Client: An asparagine on one helix of my target, a GIY-YIG domain-containing protein, meets both CDR2 and CDR3 of a nanobody.

The target sequence is: MNWVVYMLKCNDSSIYTGISNNLNRRLVTHVNGNGSKYVRARLPFKLIYTEERLSRSKAIKREIEIKKLDKKNKELLVKSYNKKRSHNEYF

The starting nanobody is: AVQLQASGGGFVQPGGSLRLSCAASGFTSRDYSMGWFRQAPGKEREFVSAIEKGDSDTYYADSVKGRFTISRDNSKNTVYLQMNSLRAEDTATYYCAATKELYAVAANLMDYWGQGTQVTVSS

Predicted structure:
Amino acid sequence: MNWVVYMLKCNDSSIYTGISNNLNRRLVTHVNGNGSKYVRARLPFKLIYTEERLSRSKAIKREIEIKKLDKKNKELLVKSYNKKRSHNEYF
Amino acid sequence: AVQLQASGGGFVQPGGSLRLSCAASGFTSRDYSMGWFRQAPGKEREFVSAIEKGDSDTYYADSVKGRFTISRDNSKNTVYLQMNSLRAEDTATYYCAATKELYAVAANLMDYWGQGTQVTVSS
Repeated sequence: MNWVVYMLKCNDSSIYTGISNNLNRRLVTHVNGNGSKYVRARLPFKLIYTEERLSRSKAIKREIEIKKLDKKNKELLVKSYNKKRSHNEYF
Repeated sequence: AVQLQASGGGFVQPGGSLRLSCAASGFTSRDYSMGWFRQAPGKEREFVSAIEKGDSDTYYADSVKGRFTISRDNSKNTVYLQMNSLRAEDTATYYCAATKELYAVAANLMDYWGQGTQVTVSS
């Protein structure tokens, strides 16, 4: 039921944004080269950002917002995500 | 201190089987997503299989699906990879890894890595 907006950093350093209600399964699809043509052409990737949303429509809205950001602002989201992960998971 | 001890590698003929073990210490393995990754010489480390924290689901790369089975024995704090119908392309160093994150498929999010165990499939 929870939707996730996510970003992948591809092997050419470009950033792919997507949504899923089962991100682990979606990541397997990407790893196998059966995901988007964009990601398939740029394997391997890193998962650099996740953001939960309570509904598909809220996830779509957020995906659109993130796709409008330039690369620098996407990287600011990634930086805040990494800091939050380190504080919340271990401390 | 957290440690992951991978074992069970070896030499096997094509079509053979091996079982890898990943014993966890310093944390409860059920509270972590755990996975297996492999790396052949000159290649990038690649995802093989993962089991979600709480044993809620398992994932497999297409190249191993149907041949490999991941499992967890909570009483032994150990994750296993049963590898059947082995092929030459399965030859690699196999690494187990663990993360508090739900997303065990992403190697870059792993918190802990074990030392590798070598699997060699050759006639």

How do they fit together?

Consultant: Numbering each chain sequentially, without an antibody scheme, that residue is Asn24. The binder's CDR2 and framework lie along its helix, by Arg25 and Val28, while CDR3 reaches across the target's Leu47 strand to Arg85. All structures and binding changes here are computed predictions, not measurements. Each variant is compared with the baseline, the best design up to that point.

Client: What does Y103E do in CDR3?

Consultant: This variant is predicted to bind much more weakly. The binder's Tyr103 rests against the target's Leu23, Leu47 and Thr50, and with glutamate no reliable binding arrangement emerges. A short, charged side chain probably suits that largely nonpolar patch poorly.

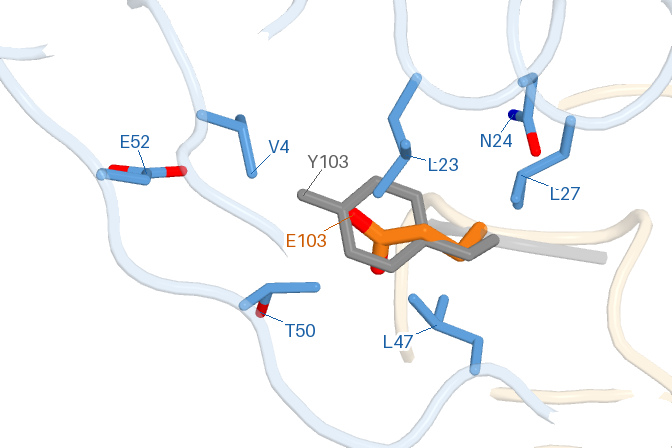
Y103E near target Leu23, Leu47 and Thr50, with the old side chain gray, the new one orange and target residues blue. Here and below, any dashes link polar atoms that lie close in one sampled model; a bond that most other predictions lack is treated as absent in the text.

Client: And E101R, A106V and N108S together, all in CDR3?

Consultant: The modelled interaction gets much weaker. In the baseline, Glu101 forms a salt bridge with target Arg85, Ala106 touches target Leu47, and Asn108 lies against target Lys46 while hydrogen bonding to the Leu47 backbone. The variant's placement is uncertain. Repulsion between arginines is plausible, but no single substitution can be blamed.

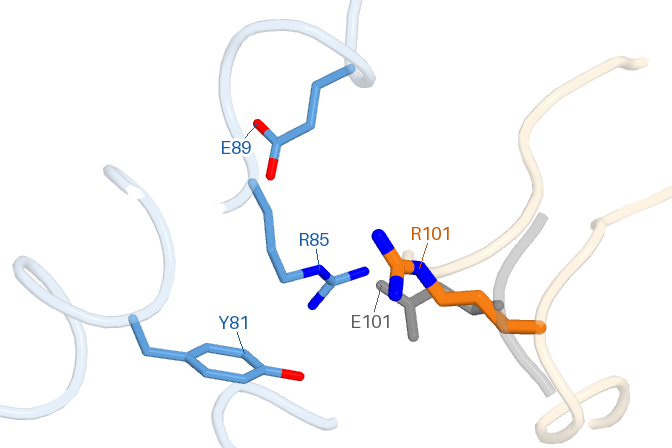
E101R beside target Tyr81, Arg85 and Glu89.

Client: What about Y59T in CDR2?

Consultant: It is predicted to weaken binding greatly. The binder's Tyr59 covers Asn24, Arg25 and Val28 on the target helix, and threonine leaves no dependable pose. This baseline may rely on that broad contact.

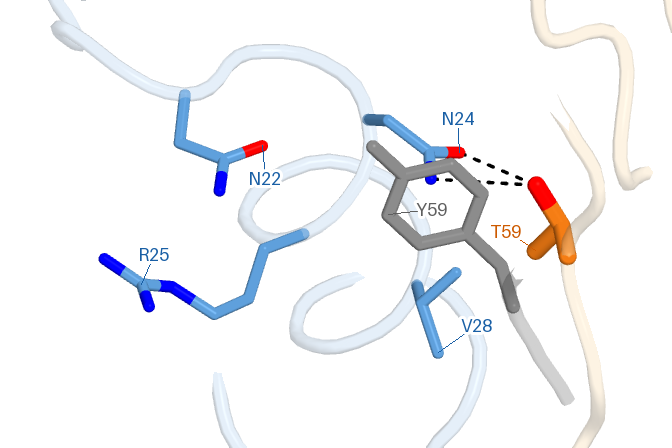
Y59T facing target Asn24, Arg25 and Val28.

Client: How does L109W in CDR3 fare?

Consultant: It is predicted to bind more weakly. Leucine touches only target Leu47, while tryptophan also reaches Tyr81 and Arg85 and hydrogen bonds to the Leu47 backbone. However, the binder's Glu101 loses its packing and salt bridge with Arg85, so the bulky ring may cost more than it adds.

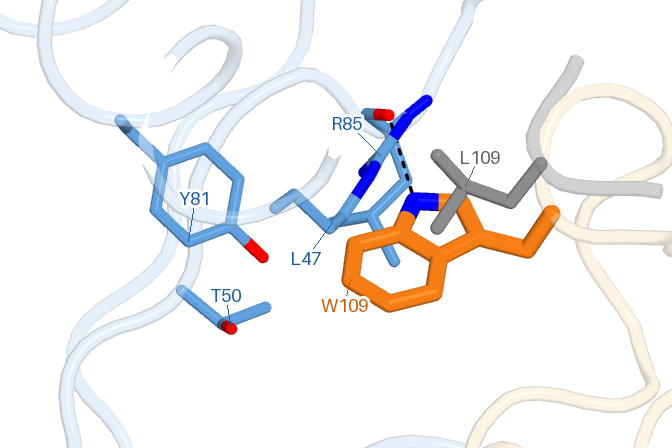
L109W among target Leu47, Tyr81 and Arg85.

Client: Suppose CDR3 takes L102I, Y103M and N108P.

Consultant: Predicted binding is far weaker, with no trustworthy pose. The substitutions affect Leu102, whose backbone hydrogen bonds to target Asn24, along with the Tyr103 packing and the Asn108 hydrogen bond. Losing the ring or constraining the loop with proline could each contribute.

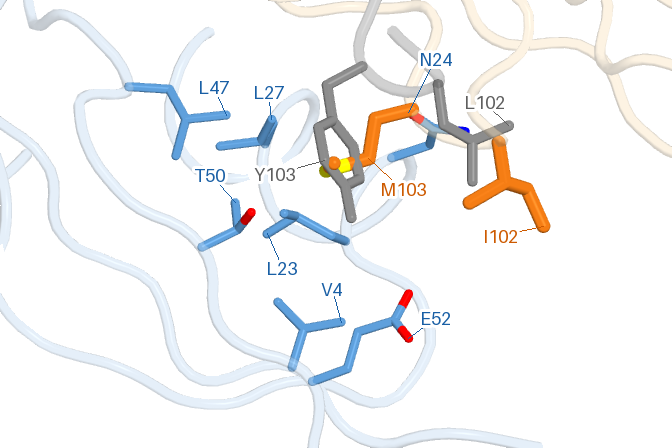
Y103M and L102I near target Leu23, Asn24 and Leu47.

Client: What happens with L109Y?

Consultant: The modelled interaction gets weaker. Tyrosine keeps the contact with target Leu47, adds Arg85 and hydrogen bonds to Tyr81. Meanwhile, binder Glu101 stops packing against Arg85, and binder Asn108 against target Lys46. Like tryptophan, it seems to gain contacts at its neighbours' expense.

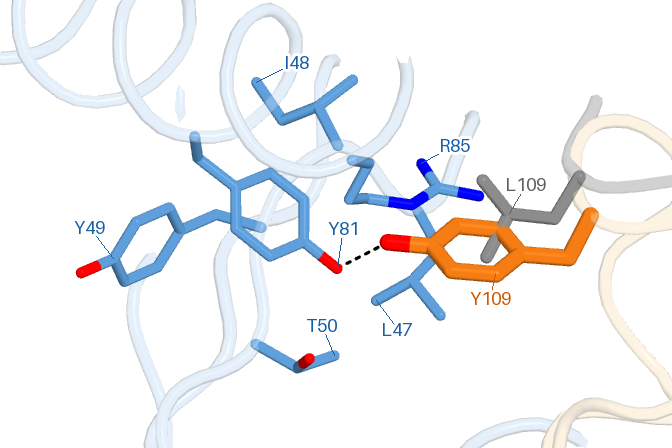
L109Y beside target Leu47, Tyr81 and Arg85.

Client: And Y59Q?

Consultant: This variant is predicted to bind much more weakly and cannot be placed with confidence. In this baseline, flexible, polar glutamine apparently cannot stand in for the ring lying on the target helix.

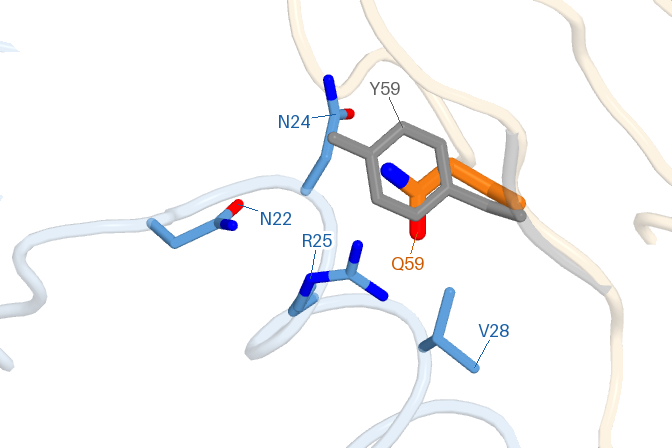
Y59Q overlaid on the earlier design's pose, near target Asn24, Arg25 and Val28.

Client: What does L102K do?

Consultant: It is predicted to strengthen binding, and becomes the baseline. Lysine keeps leucine's backbone hydrogen bond to target Asn24. Elsewhere, target Arg85 gains packing and a backbone hydrogen bond from binder Leu109, plus a salt bridge from binder Asp111. The benefit may therefore be indirect, through how CDR3 settles.

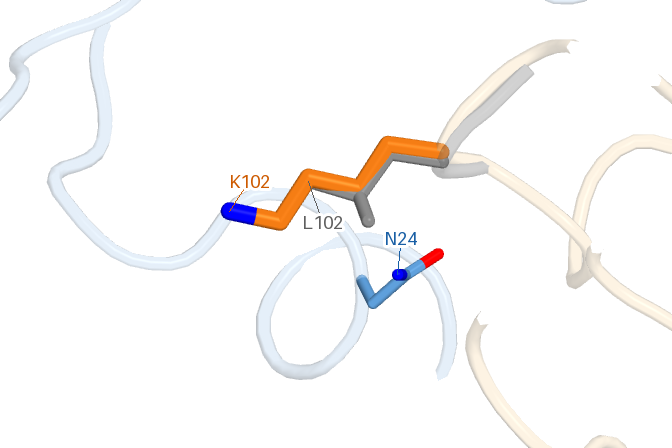
L102K next to target Asn24.

Client: How about K53R in CDR2, with E101S and L109F?

Consultant: The variant is predicted to bind more tightly, so all three carry forward. Phe109 contacts target Tyr81 as well as Leu47 and Arg85, while binder position 53 has no consistent contact before or after. Arg85 loses its salt bridges to binder positions 101 and 111 and its backbone hydrogen bond from 109, but binder Val105 gains one to target Asn24. Aromatic packing may compensate, though the credit cannot be divided.

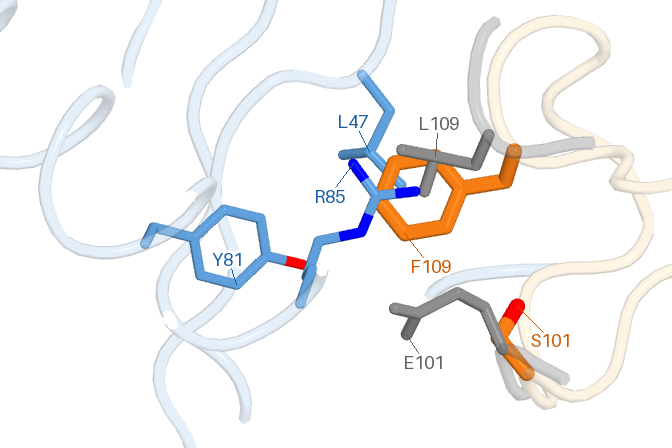
L109F and E101S near target Leu47, Tyr81 and Arg85.

Client: What follows from F109D?

Consultant: The modelled interaction becomes much weaker, without a reliable pose. Aspartate might in principle pair with target Arg85, but it probably cannot replace the nonpolar surface that phenylalanine offers Leu47 and Tyr81.

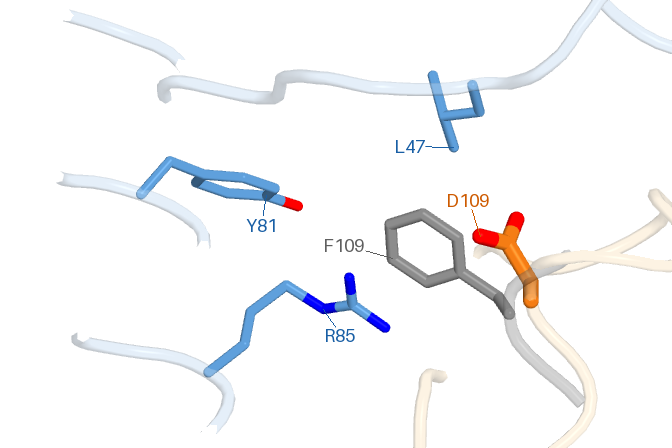
F109D overlaid on the earlier design's pose, beside target Leu47, Tyr81 and Arg85.

Client: And A104P in CDR3?

Consultant: It is predicted to strengthen binding and joins the baseline. Alanine's backbone hydrogen bonds to target Asn24, whereas proline only grazes it, and binder Val105 loses its backbone bond there too. The contacts don't explain the gain, though proline may stiffen the loop in a suitable shape.

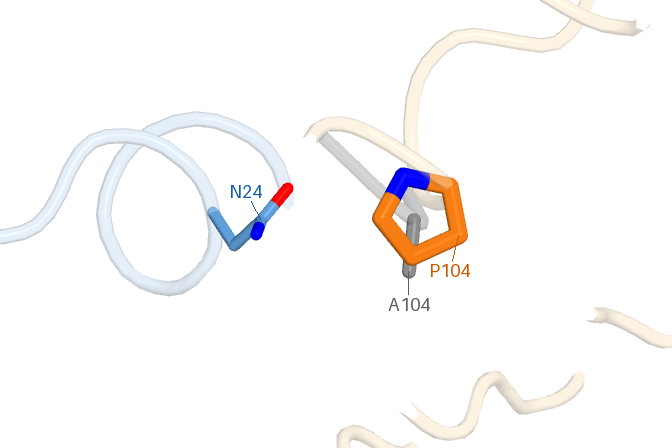
A104P beside target Asn24.

Client: What about S101L?

Consultant: This variant is predicted to bind far more weakly. Serine has no lasting target contact, leucine just brushes target Arg85 and Phe91, and binder Glu52 gains a hydrogen bond to target Asn24. These small changes leave so large a loss unexplained.

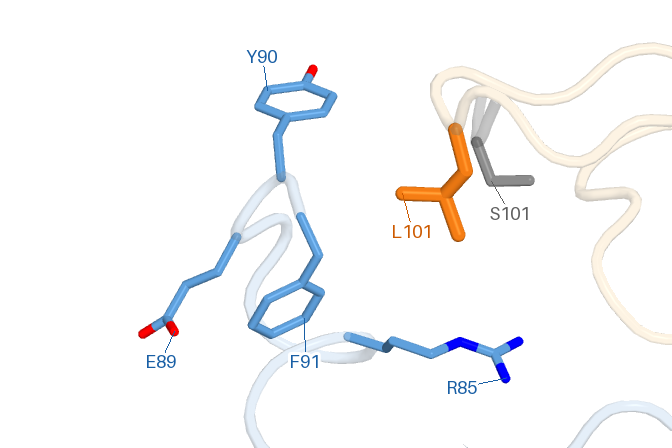
S101L near target Arg85, Glu89, Tyr90 and Phe91.

Client: How do K102L, Y103V and N108Q fare together?

Consultant: They are predicted to weaken binding sharply, leaving the pose uncertain. In the current baseline, Lys102 also forms a salt bridge with the target's Glu52, which leucine cannot make. Valine has less reach than Tyr103, and glutamine may misplace the Asn108 amide. Any of these could matter.

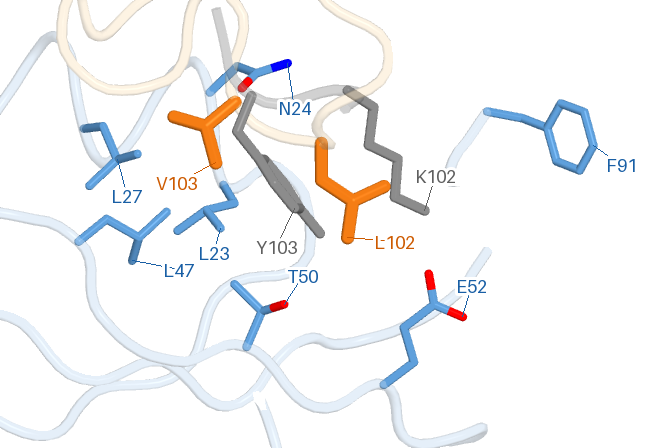
Y103V and K102L near target Leu23, Asn24, Leu47 and Glu52.

Client: And Y59E with N108D and F109L?

Consultant: The modelled interaction gets much weaker. Glu59 keeps tyrosine's contacts with target Asn24 and Arg25, adds Val28, and forms a salt bridge with Arg25, as does binder Asp62. Binder Glu52 also bonds to Asn24. Against that, binder Lys65 sits near the like-charged Arg25, Asp108 loses the bond to the target's Leu47 backbone, and Leu109 misses target Tyr81. Aspartate lacks asparagine's hydrogen bond donor, a plausible cause that is not isolated here.

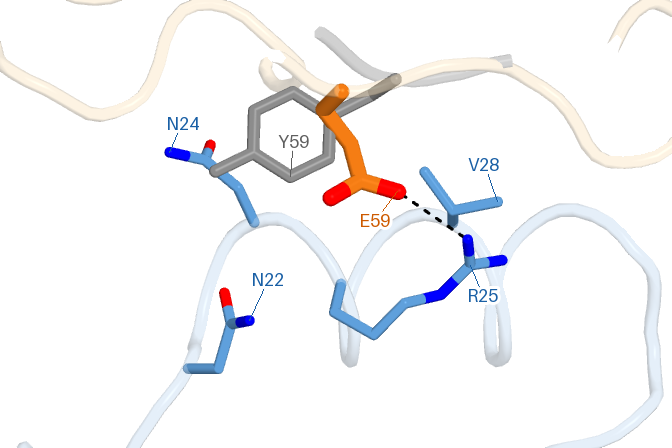
Y59E facing target Asn24, Arg25 and Val28.

Client: What about S29V and D31S in CDR1, with F109L?

Consultant: Predicted binding is about the same, so the baseline stays. Neither CDR1 position engages the target consistently, before or after. Leu109 retains target Leu47 and Arg85 but loses Tyr81, suggesting that this last contact is dispensable.

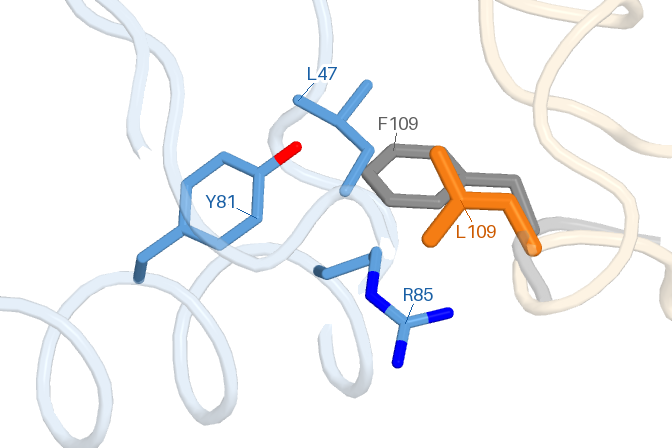
F109L among target Leu47, Tyr81 and Arg85.

Client: Suppose the substitutions are Y103T, N108E and F109V.

Consultant: That variant is predicted to bind much more weakly, with no convincing pose. All three original residues contact target Leu47. Shrinking two and removing the third's hydrogen bond donor probably undermines that cluster, though their separate effects are unknown.

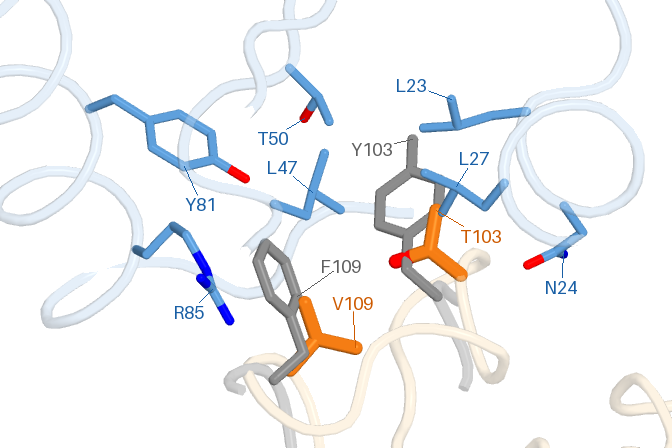
Y103T and F109V near target Leu23, Leu47, Tyr81 and Arg85.

Client: What does Y59Q do on the current baseline?

Consultant: The modelled interaction is essentially unchanged, and the baseline keeps tyrosine. Gln59 touches target Asn24 but loses Arg25. Binder Glu52 gains a hydrogen bond to Asn24, binder Arg53 bonds to the backbone of target Phe91, and binder Lys102 rests against Phe91. Since this substitution is so damaging in the starting design, the intervening changes seem to reduce reliance on Tyr59.

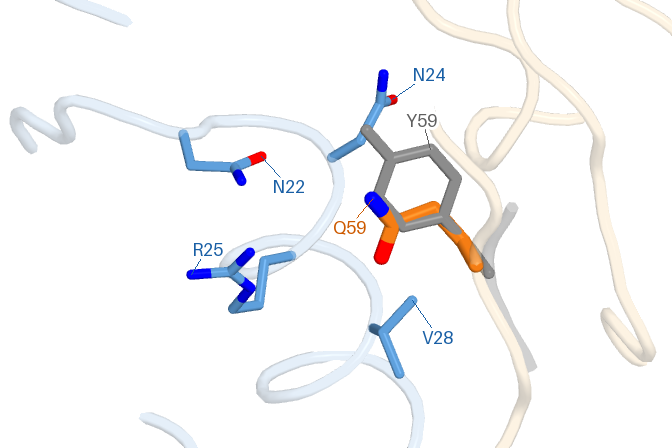
Y59Q beside target Asn24, Arg25 and Val28.

Client: Which design comes out best overall?

Consultant: The one carrying K53R, E101S, L102K, A104P and L109F. It is predicted to bind much more tightly than the start, with a confidently modelled interface.

Its sequence is: AVQLQASGGGFVQPGGSLRLSCAASGFTSRDYSMGWFRQAPGKEREFVSAIERGDSDTYYADSVKGRFTISRDNSKNTVYLQMNSLRAEDTATYYCAATKSKYPVAANFMDYWGQGTQVTVSS

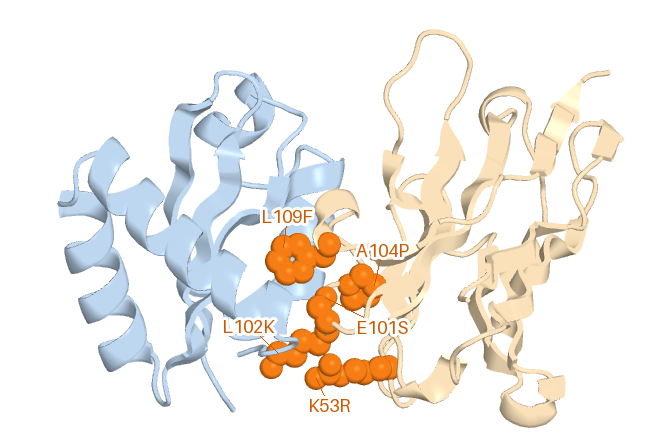
The final complex, with the target pale blue, the binder pale orange and side chains that differ from the start as orange spheres.

Client: So what does this target want from a binder?

Consultant: The predictions favor nonpolar cover around target Leu47, supplied by binder Tyr103, Ala106 and Phe109, with Asn108 bonding to the strand's backbone. Every variant replacing Tyr103 or Asn108 fares much worse, although only Y103E isolates either position. At 109, phenylalanine or leucine suits the site, while tyrosine, tryptophan and especially aspartate are disfavored.

Along the target's Asn24 helix, the favored design packs with Phe47, Tyr59 and Val105, and its Asp62 hydrogen bonds to target Asn32 and Asn34. Tyrosine is the safest choice at 59, with glutamine tolerated only in the improved design.

Within CDR3, the predictions favor lysine at 102, within reach of target Glu52, proline at 104, and serine over leucine at 101. They argue against putting acidic side chains on the Leu47 patch, and against adding contacts at one position that cost its neighbours theirs.